Recognition of a LysM domain-containing protein by a minibinder

The site on this LysM domain-containing protein presents several kinds of chemistry at once: exposed aromatic rings, an extended stretch of backbone open to hydrogen bonding, and scattered acidic side chains. A partner, here a 69-residue minibinder, has to cover the nonpolar surfaces while compensating the polar groups for any water it displaces.

Target sequence: MPKTYQVKTGDDLWQIAEDFYGSGYNWVSIAQENNLSNPNMIYPDQKLIIPRAAVIKPEAAEMTVFGPVIESGQYVVEKGDHLWGIAVRAYSDGYQWTTIAQANEIANPDVINPGDVLTLPRK

Starting binder sequence: MYYVIQTRTGEVYLVRAFKSTKEEVLAFLGLSYEDVAIFIEVTEEEFEEAKRNPAEFFRRYGRRLRRRR

This is the structural model for those sequences.
């Protein structure tokens, strides 16, 4: 059976989730069950349904708009890659694609193939 | 621009958005605005804190949300 919790002055949804699930990340479970579109929309004396839900303990993924951050000194080209995107992932600066091209003797930046191993110069 | 995202199913993304709009970030992640519970722009310092200890970042962020009412 789901439990009900009456909100007290000073509560926040993260702490409520931590108390009930052992993880503050489960605040999204409470928000969804109670149709809360904004985590700030809890008020003293409001009754919240505390649903049964799997404990959420996510691993944060560091991303760019072109994919996961690349921290290594080498990178194996994947389908759909382009040097600009690799530079953004590696250096947070797409203009650094020229550094990659120079280090790998790439004359035509449009000619990289999946499986190519690129050296990514690091400072 | 730096973004911190938590989806409604609990996934957490720390996004370095080089010359990218929020819409482009969502499109890249395969998300719509309806999939997202938290989608905030943060400073570089806040981003590094979230990277170092995501749980502490969200705990502190929740308190700041209360202050903004």
């Amino acid at each position: 059976m789901p439990k009900t919790y009456q909100v007290k002055t000073g509560d926040d949804l993260w702490q409520i989730a931590e108390d009930f699930y052992g993880s503050g990340y489960n605040w999204v479970s409470i928000a969804q069950e109670n149709n809360l579109s904004n985590p700030n929309m809890i008020y003293p004396d409001q009754k919240l349904i505390i649903p049964r839900a799997a404990v959420i303990k996510p691993e944060a993924a560091e991303m760019t708009v072109f994919g996961p951050v690349i921290e290594s000194g080498q990178y194996v080209v994947e389908k759909g890659d382009h040097l600009w995107g690799i530079a953004v992932r590696a250096y947070s600066d797409g203009y650094q694609w020229t550094t990659i091209a120079q280090a790998n003797e790439i004359a035509n930046p449009d000619v990289i193939n999946p499986g190519d191993v690129l050296t990514l110069p690091r400072k | 621009m730096y973004y911190v995202i938590q989806t409604r199913t609990g996934e957490v993304y720390l996004v370095r958005a080089f010359k990218s709009t929020k819409e482009e970030v969502l499109a890249f992640l395969g998300l719509s605005y309806e999939d997202v519970a938290i989608f905030i722009e943060v400073t570089e310092e806040e981003f590094e804190e979230a990277k170092r200890n995501p749980a502490e970042f969200f705990r502190r962020y929740g308190r700041r949300l209360r202050r903004r009412r």

The structures and binding effects described here are all computed, and none has been measured.

At the start, the binder's second strand pairs with the backbone of target Ala61 and Met63. Its third helix lies against target Trp14 and Tyr25, while binder Phe18 reaches from a loop to a patch around target Trp84 and Tyr95. All mutations are in the binder, and each design is made from the running best and compared with it.

1. Y13L and R69T together leave computed binding about the same. Binder Tyr13, in the second strand, originally rests on target Ala61, while Arg69 at the binder's C-terminus has no lasting partner. The mutant cannot be placed on the target with confidence, so its contacts offer no explanation. The starting design remains the running best.

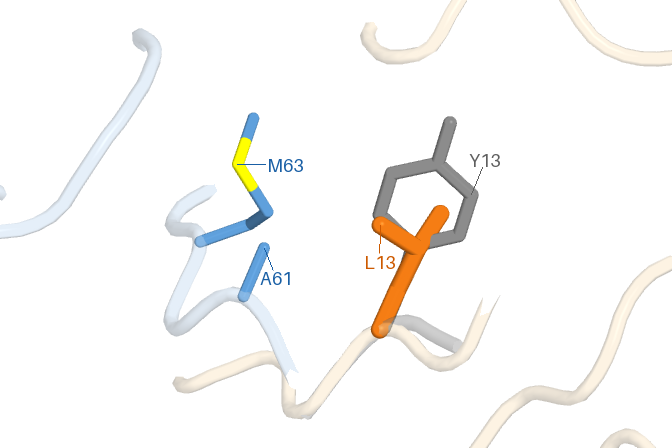
The Y13L mutation, with the old side chain in gray, the new one in orange, and target Ala61 and Met63 in blue. Throughout, dashed lines are the polar contacts of just the one model drawn; only those that persist from model to model count as bonds in the text.

2. With Q6F, computed binding is essentially unchanged. Gln6, in the binder's first strand, hydrogen bonds to target Trp27 and the backbone of target Tyr25; phenylalanine lies against the same residues instead. The added nonpolar contact may roughly repay the lost hydrogen bonds in this setting. The mutation is not kept.

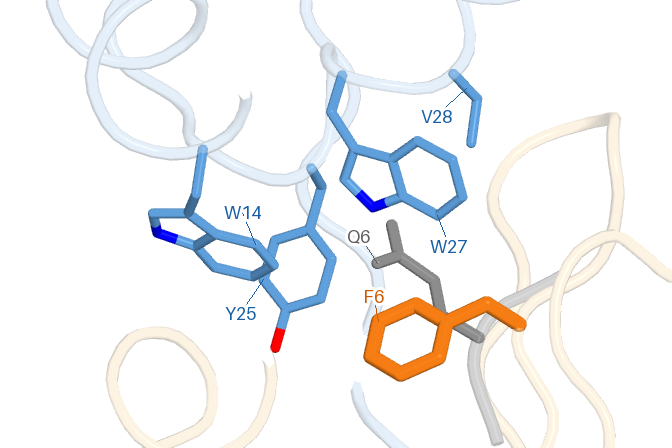
Q6F beside target Trp14, Tyr25, Trp27 and Val28.

3. The combination F18A, K19Y and F58L makes little difference to computed binding. In the binder's loop, Ala18 gives up the phenyl ring's contacts with target Trp84, Val88, Asp93 and Tyr95, and Tyr19 finds no steady partner where lysine had grazed target Tyr95. In the third helix, binder Leu58 keeps target Trp14 but loses Tyr25. The contacts do not explain why these losses cost so little, and the running best stays as it is.

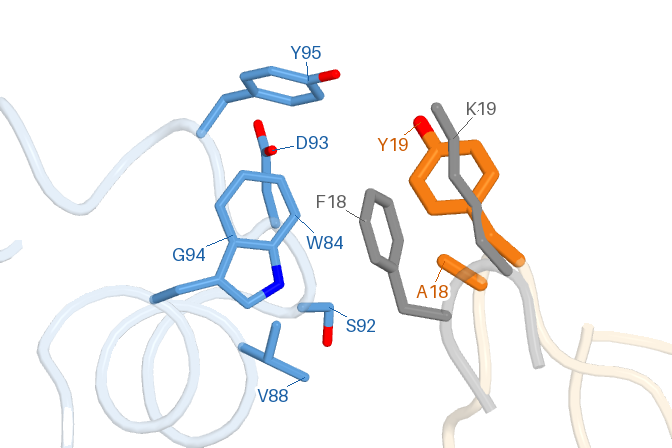
F18A and K19Y at the target patch that includes Trp84, Val88, Asp93 and Tyr95.

4. When R8W, F47Y and P54D are made together, computed binding goes up sharply. The binder's loop residue Arg8 only skims the target, whereas tryptophan settles against target Trp27, Val28, Ala31, Gln32 and Ser37. In the second helix, binder Tyr47 hydrogen bonds to target Glu62, on which phenylalanine simply rested. In the third, binder Asp54 trades proline's contact with target Ala60 for a hydrogen bond to target Tyr25. Burial of the broad indole ring and the new polar pairings could all contribute, and their shares cannot be separated. This design becomes the running best.

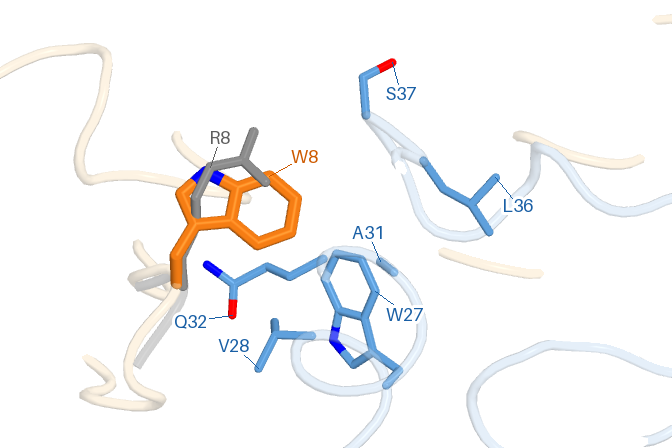
R8W among target Trp27, Val28, Ala31, Gln32, Leu36 and Ser37.

5. F58A sends computed binding down. Binder Phe58 spans target Trp14 and Tyr25, but alanine's methyl group reaches only Trp14. Binder Ala55 also loses touch with target Tyr25, and binder Trp8 with target Ser37. A side chain this short probably leaves the aromatic pair poorly covered, and phenylalanine is retained.

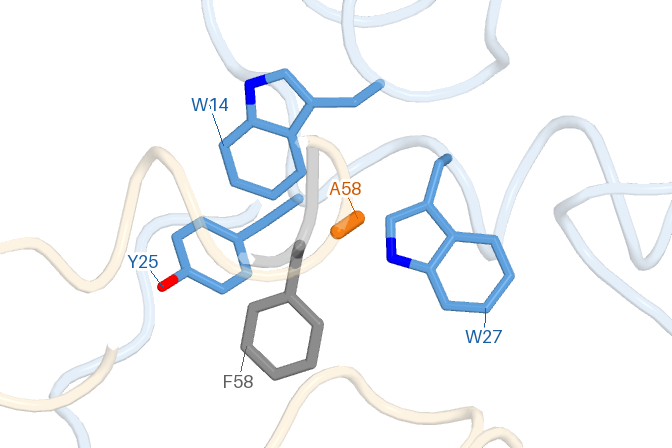
F58A facing target Trp14, Tyr25 and Trp27.

6. After L65N, computed binding holds about level. Leu65, in the binder's third helix, touches target Pro39 and makes a backbone hydrogen bond to target Asn40; asparagine merely brushes Asn40. New contacts from binder Tyr61 to target Pro39 and from binder Arg63 to target Asp12 may make up the difference. The mutation is not carried forward.

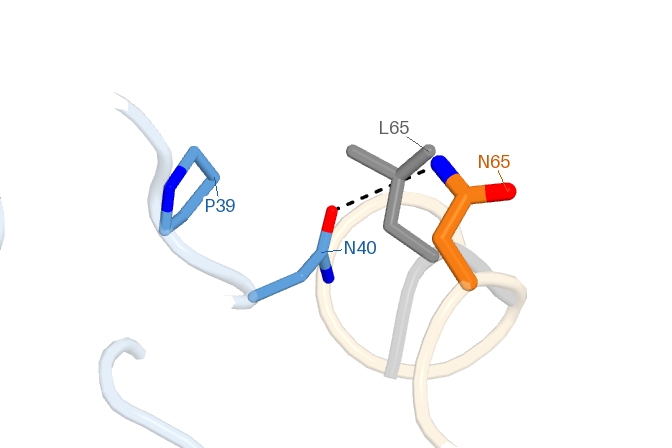
L65N next to target Pro39 and Asn40.

7. This design pairs L29I with R59K, and computed binding goes down. In the binder's first helix, Ile29 loses leucine's contact with target Met63. Binder Lys59 still lies on target Trp14, but arginine's salt bridge to target Glu18 gives way to a hydrogen bond with target Gln15. Either the lost packing or the lost charge pair could be responsible, and neither mutation is kept.

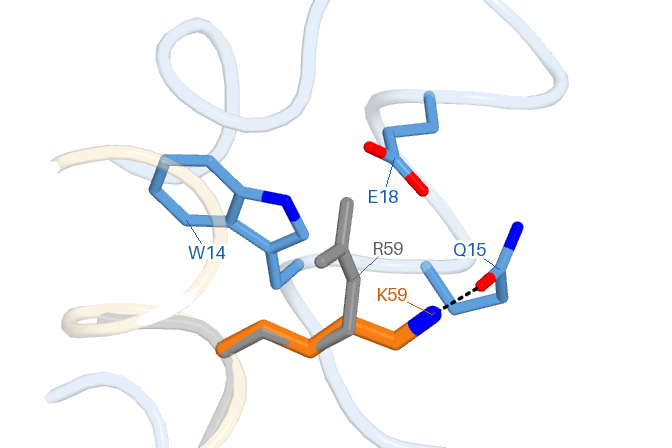
R59K with target Trp14, Gln15 and Glu18.

8. With L14I, D54L and R64K, computed binding goes down. Binder Ile14 preserves leucine's strand pairing and its contacts with target Ala60 and Glu62, and binder position 64 has no steady partner before or after. Binder Leu54 replaces the hydrogen bond to target Tyr25 with nonpolar contact against Tyr25 and Ala60. That lost bond is a plausible cost, though isoleucine's branching near the backbone may also matter. The design is set aside.

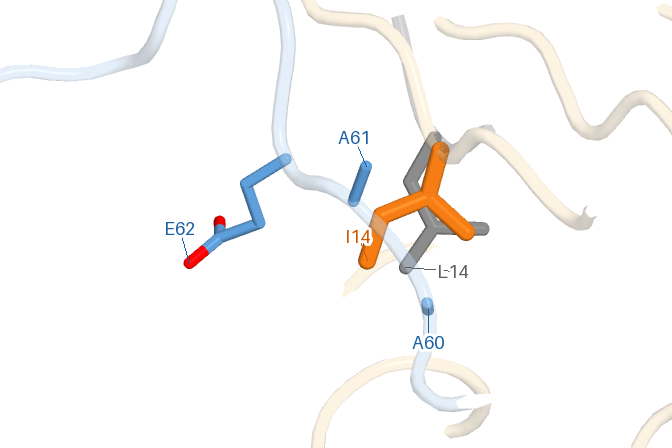
L14I alongside target Ala60, Ala61 and Glu62.

9. W8R, Y47F and K51R bring computed binding down steeply. Arginine at binder position 8 only grazes target Val28, leaving the surface that tryptophan covered, and binder Phe47 lacks the hydroxyl that bonded to target Glu62. Binder Arg51, in the second helix, keeps lysine's salt bridges to target Glu62 and Glu71. The two reversions are thus the likelier causes, and the running best retains Trp8, Tyr47 and Lys51.

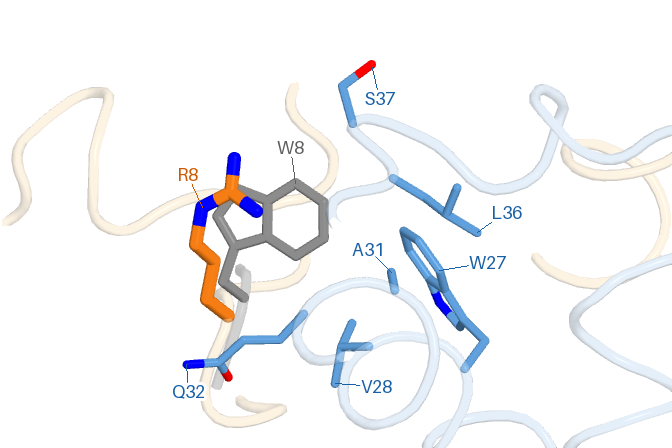
W8R against target Trp27, Val28, Ala31, Gln32, Leu36 and Ser37.

10. When L14I and K51R are combined, computed binding goes down. The strand pairing at binder position 14 and the salt bridges at 51 survive, but Ile14 no longer touches target Glu62. That glutamate also loses its salt bridge with binder Arg16 and its hydrogen bond with binder Tyr47, although Arg16 gains a bond to target Ser92. These conservative mutations seem together to disturb the network around target Glu62, and both are dropped.

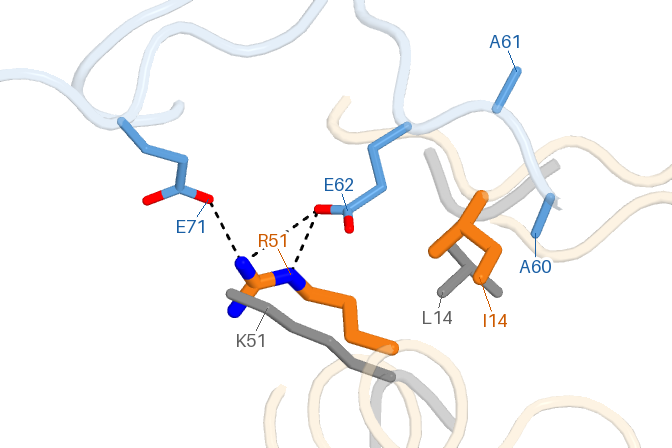
L14I and K51R near target Ala60, Ala61, Glu62 and Glu71.

11. Under K51Y, F58K and L65S, computed binding goes down by a wide margin. The mutations remove the binder's charge facing target Glu62 and Glu71, its ring on target Trp14 and Tyr25, and its leucine on target Pro39. No reliable bound arrangement emerges for the mutant, so its contacts are unknown; weakening several regions at once is a possible explanation. The running best is unchanged.

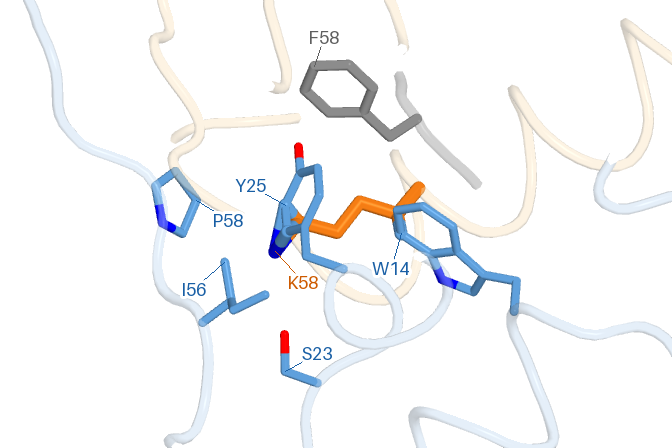
F58K with target Trp14, Ser23, Tyr25, Ile56 and Pro58.

12. Q6F is now made on the running best from design 4, and computed binding goes up. Binder Gln6 here hydrogen bonds only to target Trp27, while phenylalanine lies against target Tyr25, Trp27 and Val28. The same mutation is neutral in design 2, so context matters. Glutamine now has less hydrogen bonding to surrender, and binder Trp8, which also touches target Trp27 and Val28, may help form a continuous nonpolar cluster. Phe6 joins the running best.

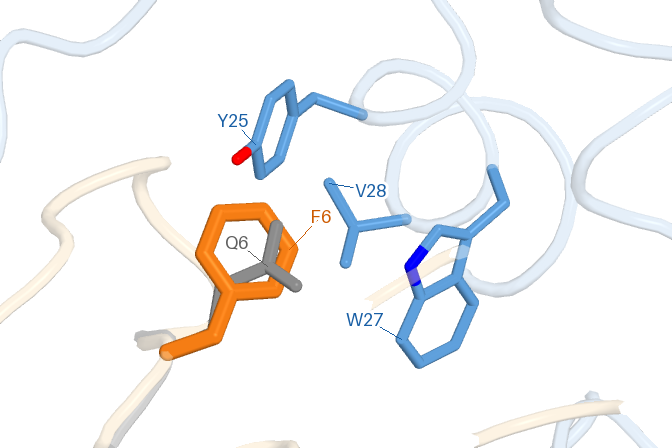
Q6F with target Tyr25, Trp27 and Val28.

13. With F58L alone, computed binding goes down. Like alanine, leucine at binder position 58 touches target Trp14 but misses Tyr25, and a backbone hydrogen bond between binder Asp54 and that tyrosine disappears. Hydrophobicity without sufficient reach appears inadequate here, so Phe58 stays. Design 3 shows no net cost with this mutation, but its background and accompanying mutations differ.

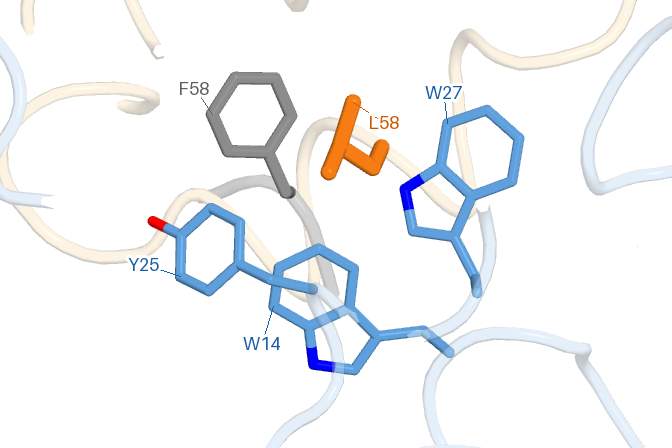
F58L opposite target Trp14, Tyr25 and Trp27.

14. T9A and G62M together move computed binding up. Binder position 9, in a loop, has no lasting target contact as either residue. Gly62 in the binder's third helix hardly reaches target Asn40, whereas methionine extends among target Leu13, Trp14, Trp27 and Pro39. Binder Arg66 also gains hydrogen bonds to the backbone of target Asp11 and Ile42. A flexible nonpolar chain filling vacant space is the likeliest explanation, although G62M is not tested alone. Both mutations enter the running best.

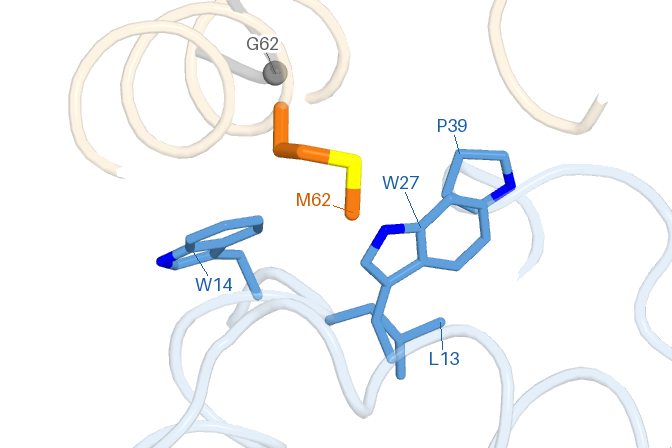
G62M among target Leu13, Trp14, Trp27 and Pro39.

15. For W8Y, F28L and R59Y, computed binding goes down. Binder Tyr8 retains only target Val28 and Gln32 from tryptophan's footprint. In the binder's first helix, Phe28 lies along the target from Met63 to Gly67, but leucine reaches just Val65. Binder Tyr59 rests on target Trp14 as arginine did. Reduced coverage by the smaller side chains at 8 and 28 probably contributes, and none of these mutations is kept.

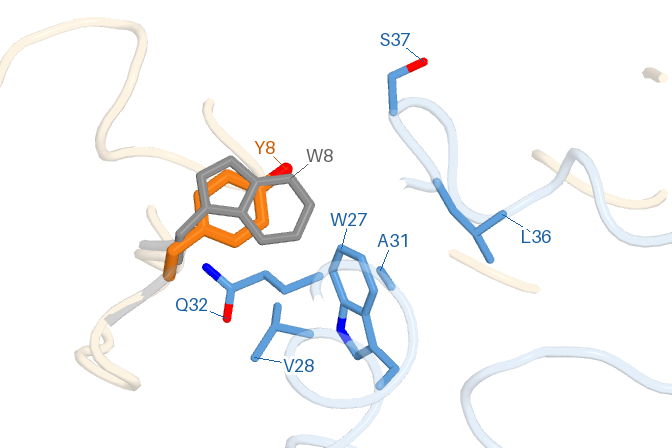
W8Y beside target Trp27, Val28, Ala31, Gln32, Leu36 and Ser37.

16. Y13I, F28W and Y47R drive computed binding far down. Binder Ile13 keeps target Met63 but loses Ala61. Binder Trp28, despite its size, touches only Thr64 and Val65 of the target stretch that phenylalanine covered. Binder Arg47 scarcely meets target Glu62, so tyrosine's hydrogen bond is lost, as is the salt bridge from binder Arg16. Extra bulk and complementary charge seem of little use without suitable geometry, though no single cause is isolated. The design is discarded.

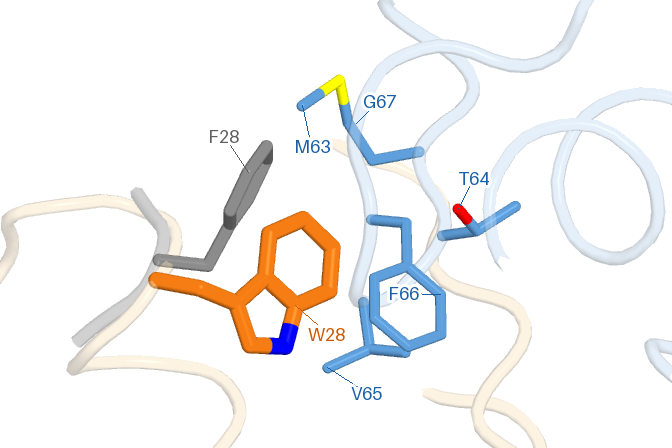
F28W along target Met63, Thr64, Val65, Phe66 and Gly67.

17. On the single mutation L14F, computed binding goes down sharply. Binder Phe14 shows the same contacts as leucine, lying on target Ala60 and Glu62 and pairing with the backbone of target Ala61 and Met63. Elsewhere, binder Ala55 loses target Trp14 and binder Tyr47 gains packing against target Glu62. These small shifts do not account for so large a drop; the ring may simply fit poorly beside the paired strands. Leucine stays.

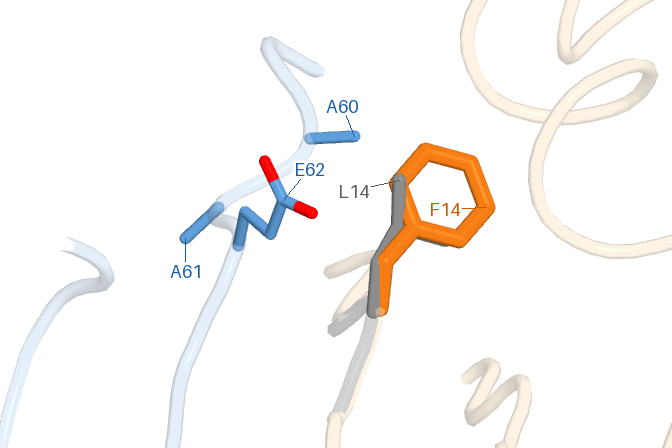
L14F next to target Ala60, Ala61 and Glu62.

18. With F18W, F58N and R69K, computed binding goes a long way down. Binder Trp18 keeps most of phenylalanine's patch but loses target Trp84. Binder Asn58 still touches target Trp14 and Tyr25, even hydrogen bonding to the latter, but offers much less nonpolar surface. Binder Lys69 loses arginine's hydrogen bonds to the backbone of target Asn40 and Ile42 and its packing against Asn40 and Tyr43. Any of these could contribute, and the running best stands.

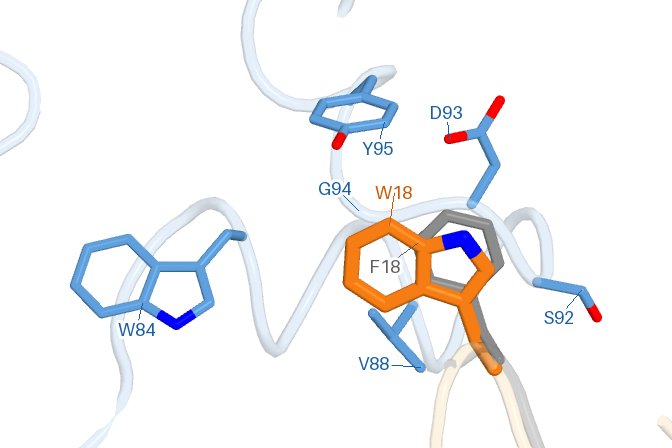
F18W at the target patch containing Trp84, Val88, Ser92 and Tyr95.

19. F6Y and F58M leave computed binding about where it is. Binder Tyr6 keeps the ring contacts with target Tyr25, Trp27 and Val28 and adds a hydrogen bond to the Tyr25 backbone. Binder Met58, like phenylalanine, spans target Trp14 and Tyr25. Both mutations appear to preserve the important packing, although a gain from one could mask a loss from the other. Neither is adopted.

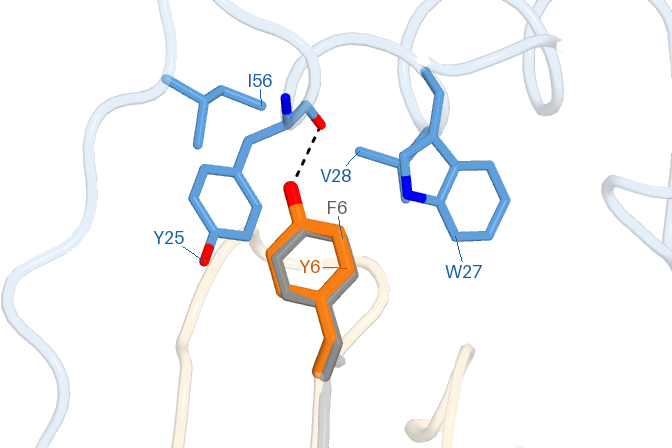
F6Y with target Tyr25, Trp27, Val28 and Ile56.

The best design overall is design 14, which carries Q6F, R8W, T9A, F47Y, P54D and G62M. Its computed binding is far above that of the starting binder, and its interface is predicted with confidence.

Final binder sequence: MYYVIFTWAGEVYLVRAFKSTKEEVLAFLGLSYEDVAIFIEVTEEEYEEAKRNDAEFFRRYMRRLRRRR

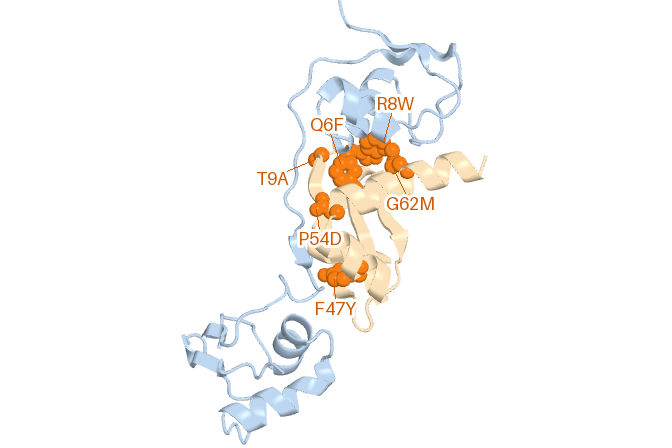
The whole final complex, with the target in pale blue, the binder in pale orange, and side chains that differ from the start as orange spheres.

The predictions favor broad nonpolar coverage of the target surface around Trp14, Tyr25, Trp27 and Val28. On the binder, this means tryptophan at 8, an aromatic ring at 6 alongside it, methionine at 62, and a nonpolar side chain at 58 that reaches both target Trp14 and Tyr25. Phenylalanine serves at 58, and methionine may too. Binder Asp54 adds a hydrogen bond to target Tyr25. Support for the choices at 8, 54 and 62 comes from combined mutations.

Along the target strand from Ala61 to Met63, the favored binder pairs backbone to backbone, keeps leucine at 14, and surrounds target Glu62 with its own Arg16, Tyr47 and Lys51. Binder Phe28 and Phe18 cover further patches, though the need for Phe18 is less clear, and binder Arg66 and Arg69 bond to the target backbone around Asn40 and Ile42. The predictions argue most directly against phenylalanine at binder position 14 and alanine or leucine at 58. With less certainty, they also disfavor isoleucine at 14, polar residues at 58, replacing binder Trp8 or Phe28, and mutations that strip target Glu62 of its partners.